Interviewer: The target is a DUF952 domain-containing protein from Dikarya.

Target sequence: MTQSLPFYLYKLVPSTSPVREPLPERLPVSELDQESGFIHLSTALQVPNTLKYFFKDEPLVYVLRIESERVIDDIRWESPDAKICGPRPDEGLFPHLYNGLRLGKNEVESIAVWTNEAGWDKAISQAKPWLLY

Starting minibinder: NNANFDRPALFKKIKELLLGMGFSKDEIAFFEKAFSQADKLLDKGKTADEIKAILLKKHPDASSREQYIIRLIAFDIRREMKAARAAAQ

Predicted structure:
Amino acid sequence: MTQSLPFYLYKLVPSTSPVREPLPERLPVSELDQESGFIHLSTALQVPNTLKYFFKDEPLVYVLRIESERVIDDIRWESPDAKICGPRPDEGLFPHLYNGLRLGKNEVESIAVWTNEAGWDKAISQAKPWLLY
Amino acid sequence: NNANFDRPALFKKIKELLLGMGFSKDEIAFFEKAFSQADKLLDKGKTADEIKAILLKKHPDASSREQYIIRLIAFDIRREMKAARAAAQ
């Protein structure tokens, strides 16, 4: 493996589940995360495709930036269905957080709100200084 | 013992990452200086957390991107030390 572990991980939250500061200890858990048994996260490199594929029609998204050191011992690098896994970031492997579905003030370092303006390219371009690996 | 990981390989890996994220020539030069300082601190037996603290103090006017570079160096050093410790067991 030639990929380093990322310093940051990202949670994308749809506008239907608004994120308010100050953060609670536990944000509401999406139906997908509840059914999966883990929280679905992305690296900075994975965020653009996750937006385009899963958030295409969302008017805005909350992007929660997480310092990976707060959660890294609970991360598994897995395919989206968790049937294929590896020891670190690789093509097709995503960071899944197996910590009992907890995401809130103790995990999240900062929050951005991005708007869908005929796609996500403008938001991603403007976010480059913040969307760090 | 744990500081004996392949430091040149780590240097190259981080540099390639920063270049891929579009860091400027000046920011890469900052990385090279900071990594050289970290390398000397590793030789003195400093931990990853000590290296982070020392480098942040040495660069009090560092930009947010330069501070990220320092934190990334320390983060990766910690991961390398942890892996070296596990391999020795």

All structures and outcomes here come from prediction rather than measurement.

The first candidate is L72W, in binder helix 4, where leucine only grazes target F7. Is it an improvement or a regression?

Designer: A large predicted regression. No reliable pose emerges, so I can only infer that the rigid, bulky indole fits poorly here.

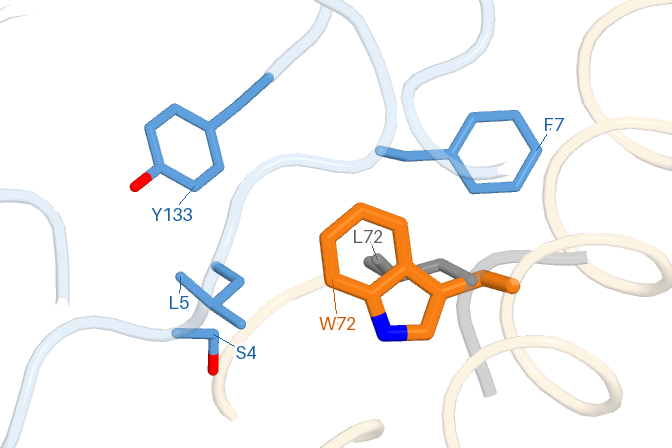
L72W is shown with the old side chain in gray, the new one in orange, and target S4, L5, F7 and Y133 in blue. Only one of the repeated predictions is pictured each time, with dashes for its possible hydrogen bonds; some don't hold up in repeat predictions, and the text doesn't count them.

Interviewer: Binder F75, also in helix 4, rests against target L5, P6, F7 and E69. Does F75T compromise recognition?

Designer: Yes, predicted recognition suffers badly, and the binder's placement becomes uncertain. Small, polar threonine probably cannot cover the surface the ring spans.

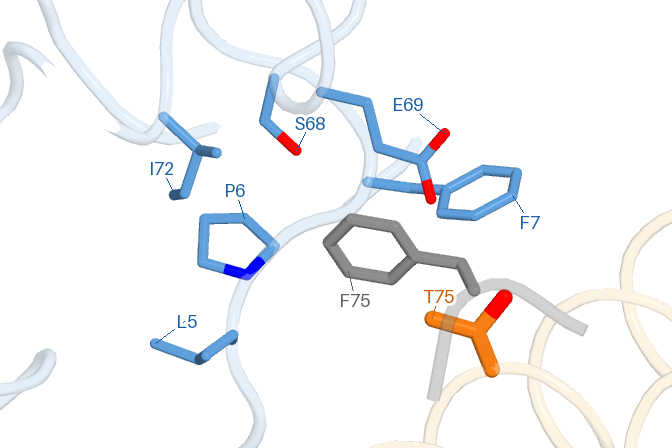
F75T is shown with target L5, P6, F7 and E69.

Interviewer: Binder F23 sits in a loop against target L132. Would swapping in F23V improve our design?

Designer: No, it is a predicted setback, with no dependable pose. Valine is still hydrophobic, but may be too short to reach that leucine.

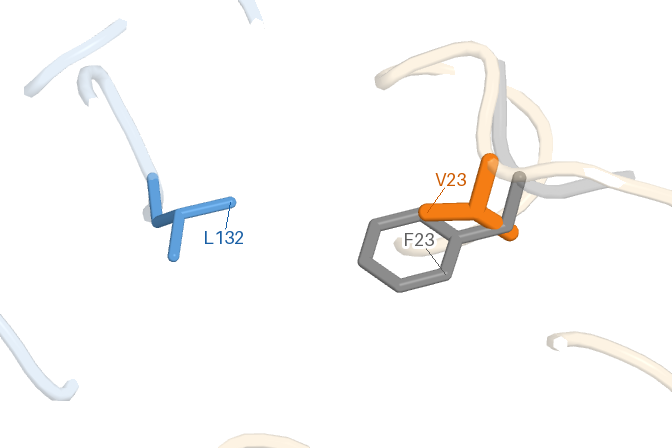
F23V is shown beside target L132.

Interviewer: F23W puts a larger ring at that same contact with target L132. Is it going to bind worse?

Designer: Yes, it is expected to bind far worse, and its contacts cannot be assigned. With both smaller and larger replacements losing, the position seems to need phenylalanine's size and shape.

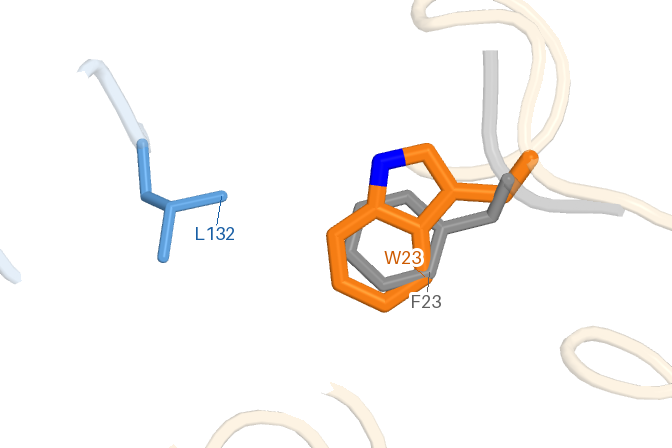
F23W is overlaid on the earlier design's pose beside target L132.

Interviewer: F75I replaces the ring lying on target L5, P6, F7 and E69 with a branched hydrocarbon. Would you call the result stronger or weaker?

Designer: Much weaker in the prediction, without a settled arrangement. Hydrophobicity alone apparently cannot substitute for a broad, flat face.

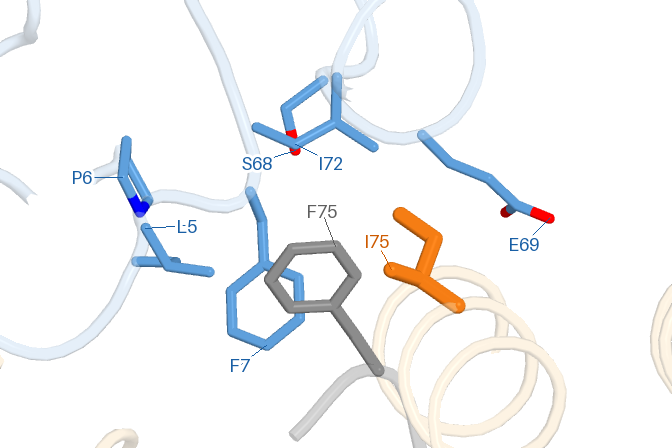
F75I is shown with target L5, P6, F7 and E69.

Interviewer: F75R brings a positive charge to that same patch, which includes the acidic target E69. Is binding lower or higher?

Designer: Predicted binding is far lower. No trustworthy pose supports a salt bridge, and burying a charge among mostly nonpolar neighbours is probably costly.

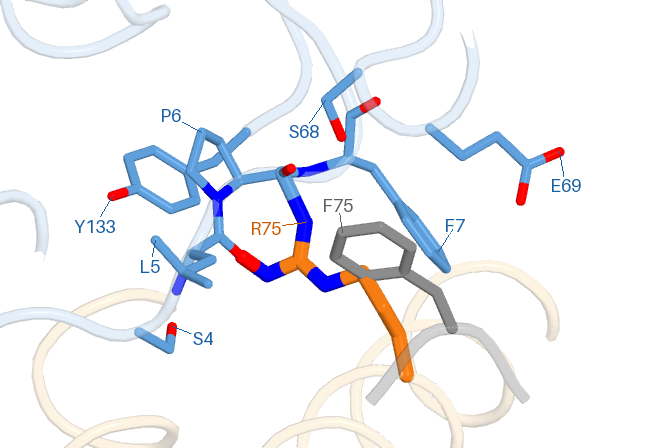
F75R is shown with target L5, P6, F7, E69 and Y133.

Interviewer: F75S offers that patch a small hydroxyl side chain in place of the ring. Improvement or regression?

Designer: A steep computed regression, with the complex unresolved. Serine probably leaves the patch uncovered, so phenylalanine stays.

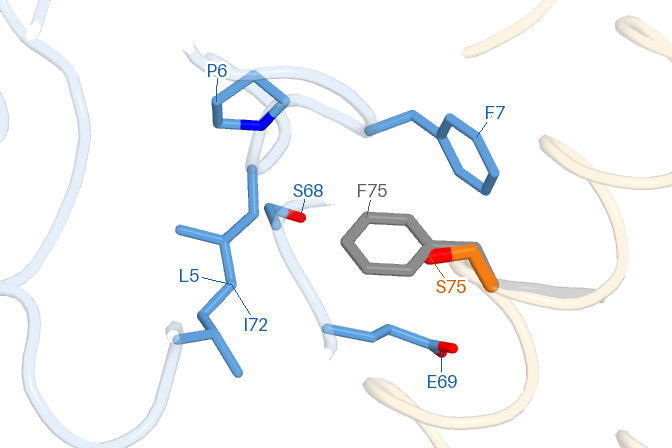
F75S is overlaid on the earlier design's pose near target L5, P6, F7 and E69.

Interviewer: In binder helix 1, L17 leans on target Y133. Does L17F compromise recognition?

Designer: Yes, severely, according to the prediction. There is no reliable geometry to explain why, though a rigid ring may not fit where leucine does.

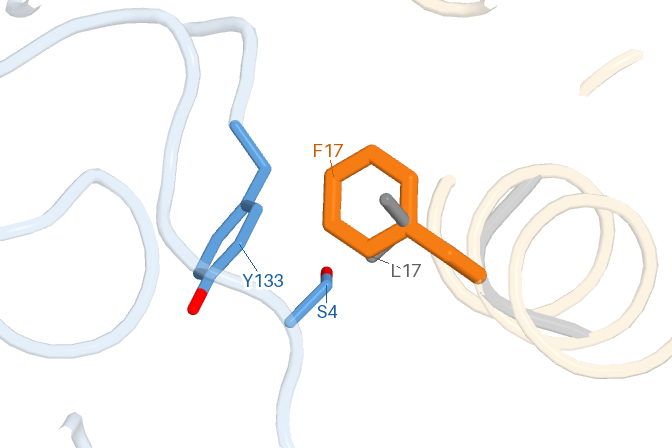
L17F is overlaid on the earlier design's pose near target S4 and Y133.

Interviewer: Binder Y68, in helix 4, nestles against target F7, Y8 and L132. Would Y68F improve our design?

Designer: No, it is a major predicted setback, with no convincing placement. Only the hydroxyl is removed, which suggests it matters. The starting sequence remains the best design so far.

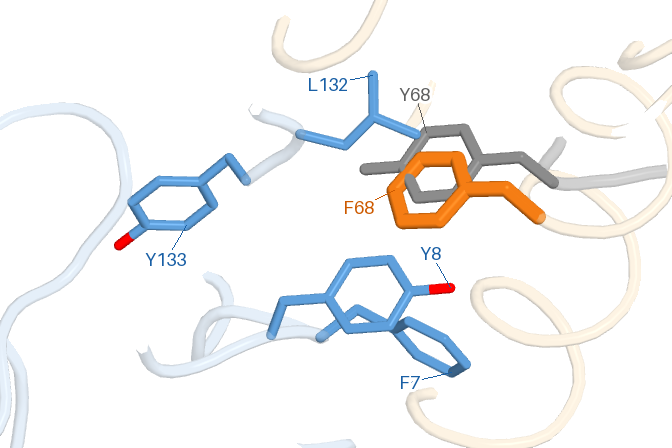
Y68F is shown with target F7, Y8, L132 and Y133.

Interviewer: Binder M21, in helix 1, touches L132 and Y133 at the target's C-terminus. Is M21Q going to bind worse?

Designer: No, it is predicted to bind far better. Glutamine keeps the contact with target L132 and forms a hydrogen bond to the backbone of Y133. Its amide probably satisfies a polar group that methionine cannot, while offering similar reach. This becomes the best design so far.

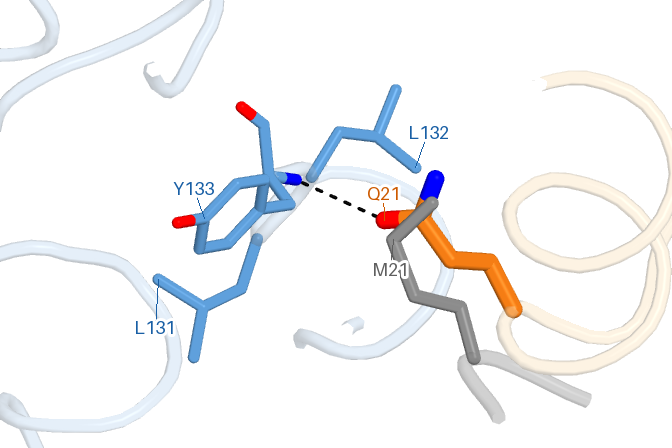
M21Q is shown with target L131, L132 and Y133.

Interviewer: With M21Q carried forward, binder Y68 still meets target F7, Y8 and L132. Would Y68F make this version stronger or weaker?

Designer: Weaker, as modelled. Phenylalanine touches the same residues, so the contacts do not explain the hydroxyl's advantage. Tyrosine stays.

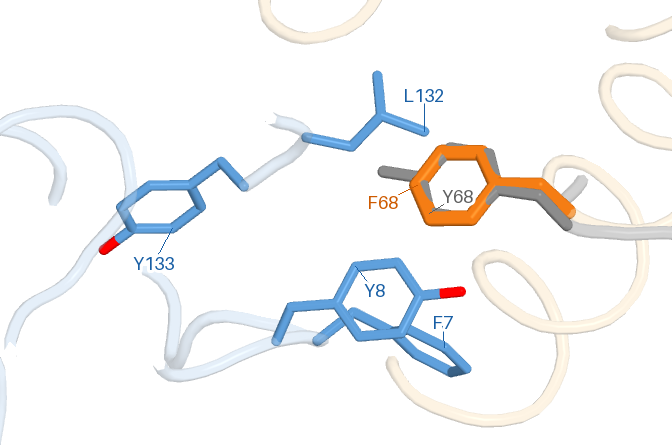
Y68F is shown near target F7, Y8, L132 and Y133.

Interviewer: Y68W enlarges the ring facing those same target residues. Is binding lower or higher?

Designer: Computed binding is far lower. Tryptophan keeps those neighbours, but the pose shifts. Binder R65 loses its hydrogen bond to the backbone of target P129, and binder F75 loses contact with target I72. Accommodating the larger ring seems to disturb the fit elsewhere.

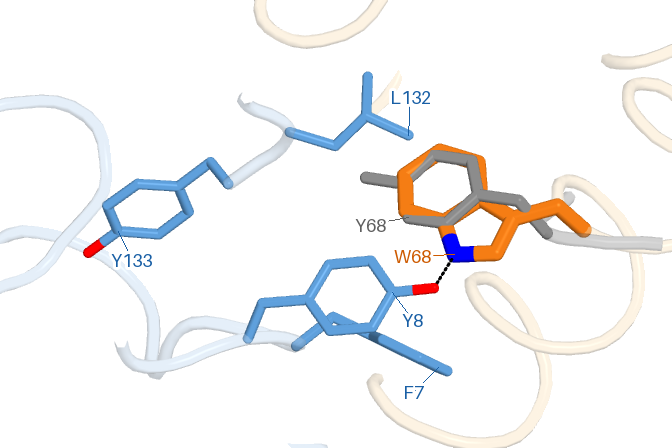
Y68W is shown with target F7, Y8, L132 and Y133.

Interviewer: Binder R71, in helix 4, lies against target F7. Is R71K an improvement or a regression over the best design so far?

Designer: A predicted improvement, and it is kept alongside M21Q. Lysine retains both the positive charge and the contact with target F7. Its slimmer tip may fit more easily, but the contacts reveal no clear cause.

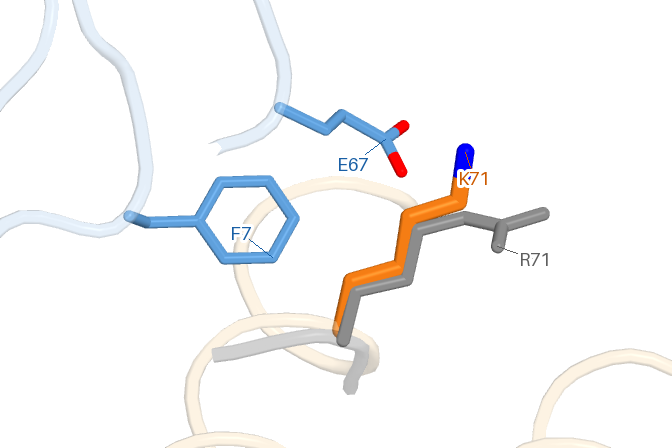
R71K is shown with target F7 and E67.

Interviewer: Binder H59 is a loop residue with no lasting target contact. Does H59Y compromise recognition?

Designer: No, predicted recognition is essentially unaffected. Tyrosine finds no steady partner on the target either, probably because the position lies outside the interface. Elsewhere, binder R79 loses contact with target L5. The change is not kept.

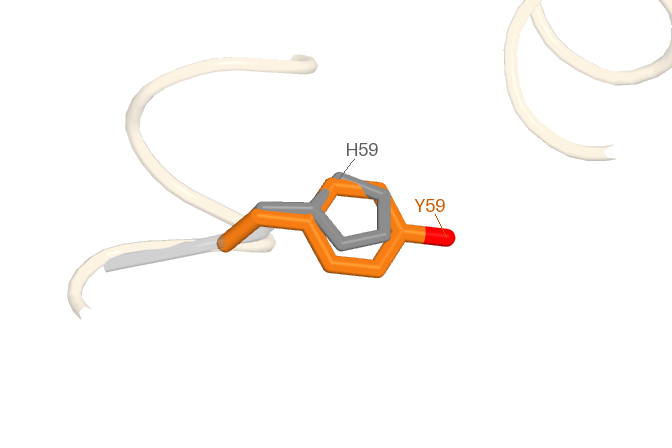
H59Y is shown with no target residue close enough to draw.

Interviewer: Back in helix 4, binder L72 only brushes target F7. Would L72R improve our design?

Designer: Yes, the prediction improves. Arginine lies against target F7 and hydrogen bonds to the backbones of target L5 and Y133, although binder Q21 loses its contact with target L132. A flexible chain with a polar tip can apparently bridge the target's two ends in a way that tryptophan, tried in the starting design, cannot. L72R is carried forward.

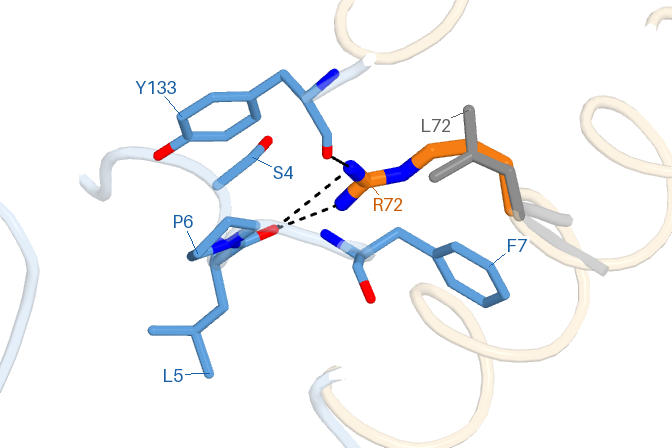
L72R is shown with target L5, P6, F7 and Y133.

Interviewer: Binder K82, further along helix 4, now makes only marginal contact with target D73. Is K82H going to bind worse?

Designer: No, it is expected to bind about equally. Histidine has no persistent target contact, suggesting that lysine contributes little here. The best design so far keeps K82.

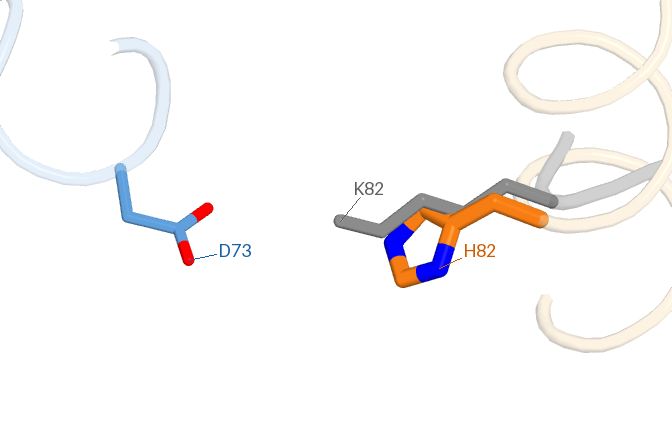
K82H is shown near target D73.

Interviewer: Binder R79, in helix 4, touches target L5 and forms a salt bridge with target E69. Would R79I give a stronger or weaker binder?

Designer: Neither; predicted binding is comparable. Isoleucine still touches target L5 but gives up the salt bridge. Binder K13 gains contact with target M1, while binder R65 and R78 lose their packing against target P129 and E69, respectively. These differences may be minor or may offset each other. The change is not kept.

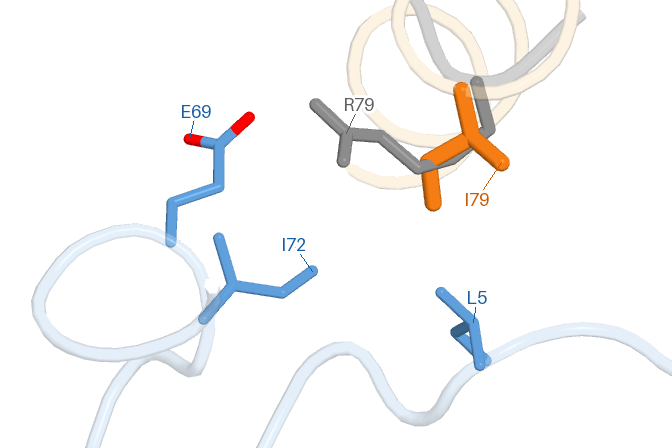
R79I is shown with target L5, E69 and I72.

Interviewer: Which design ranks best overall?

Designer: The one combining M21Q, R71K and L72R. It ranks far above the start, and its interface is predicted with confidence.

Final sequence: NNANFDRPALFKKIKELLLGQGFSKDEIAFFEKAFSQADKLLDKGKTADEIKAILLKKHPDASSREQYIIKRIAFDIRREMKAARAAAQ

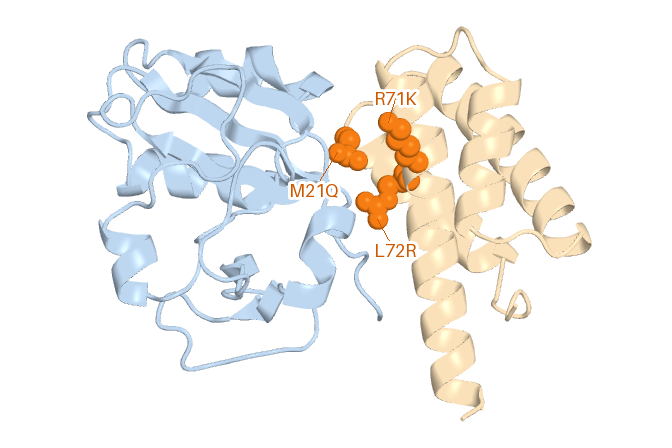
The final complex is shown with the target in pale blue, the binder in pale orange, and side chains that differ from the start as orange spheres.

Interviewer: What does this target want from a binder?

Designer: The predictions favor closely fitted hydrophobic side chains against both ends of the target chain. Binder position 75 needs phenylalanine to cover target L5, P6, F7, E69 and I72, and position 68 prefers tyrosine against target F7, Y8 and L132. Binder F23 and L17 meet target L132 and Y133, respectively.

Around that core, they favor flexible hydrogen bond donors that reach the target backbone, namely glutamine at binder position 21 and arginine at 72, along with lysine at 71 against target F7. Binder R65 adds a hydrogen bond to the backbone of target P129, and binder R78 and R79 pair with target E69, though no candidate tests R65 or R78. Binder positions 59, 79 and 82 tolerate the changes tried.

The predictions argue against tryptophan at binder positions 23, 68 and 72, phenylalanine at 17 and 68, valine at 23, and small, branched or positively charged replacements for the ring at 75.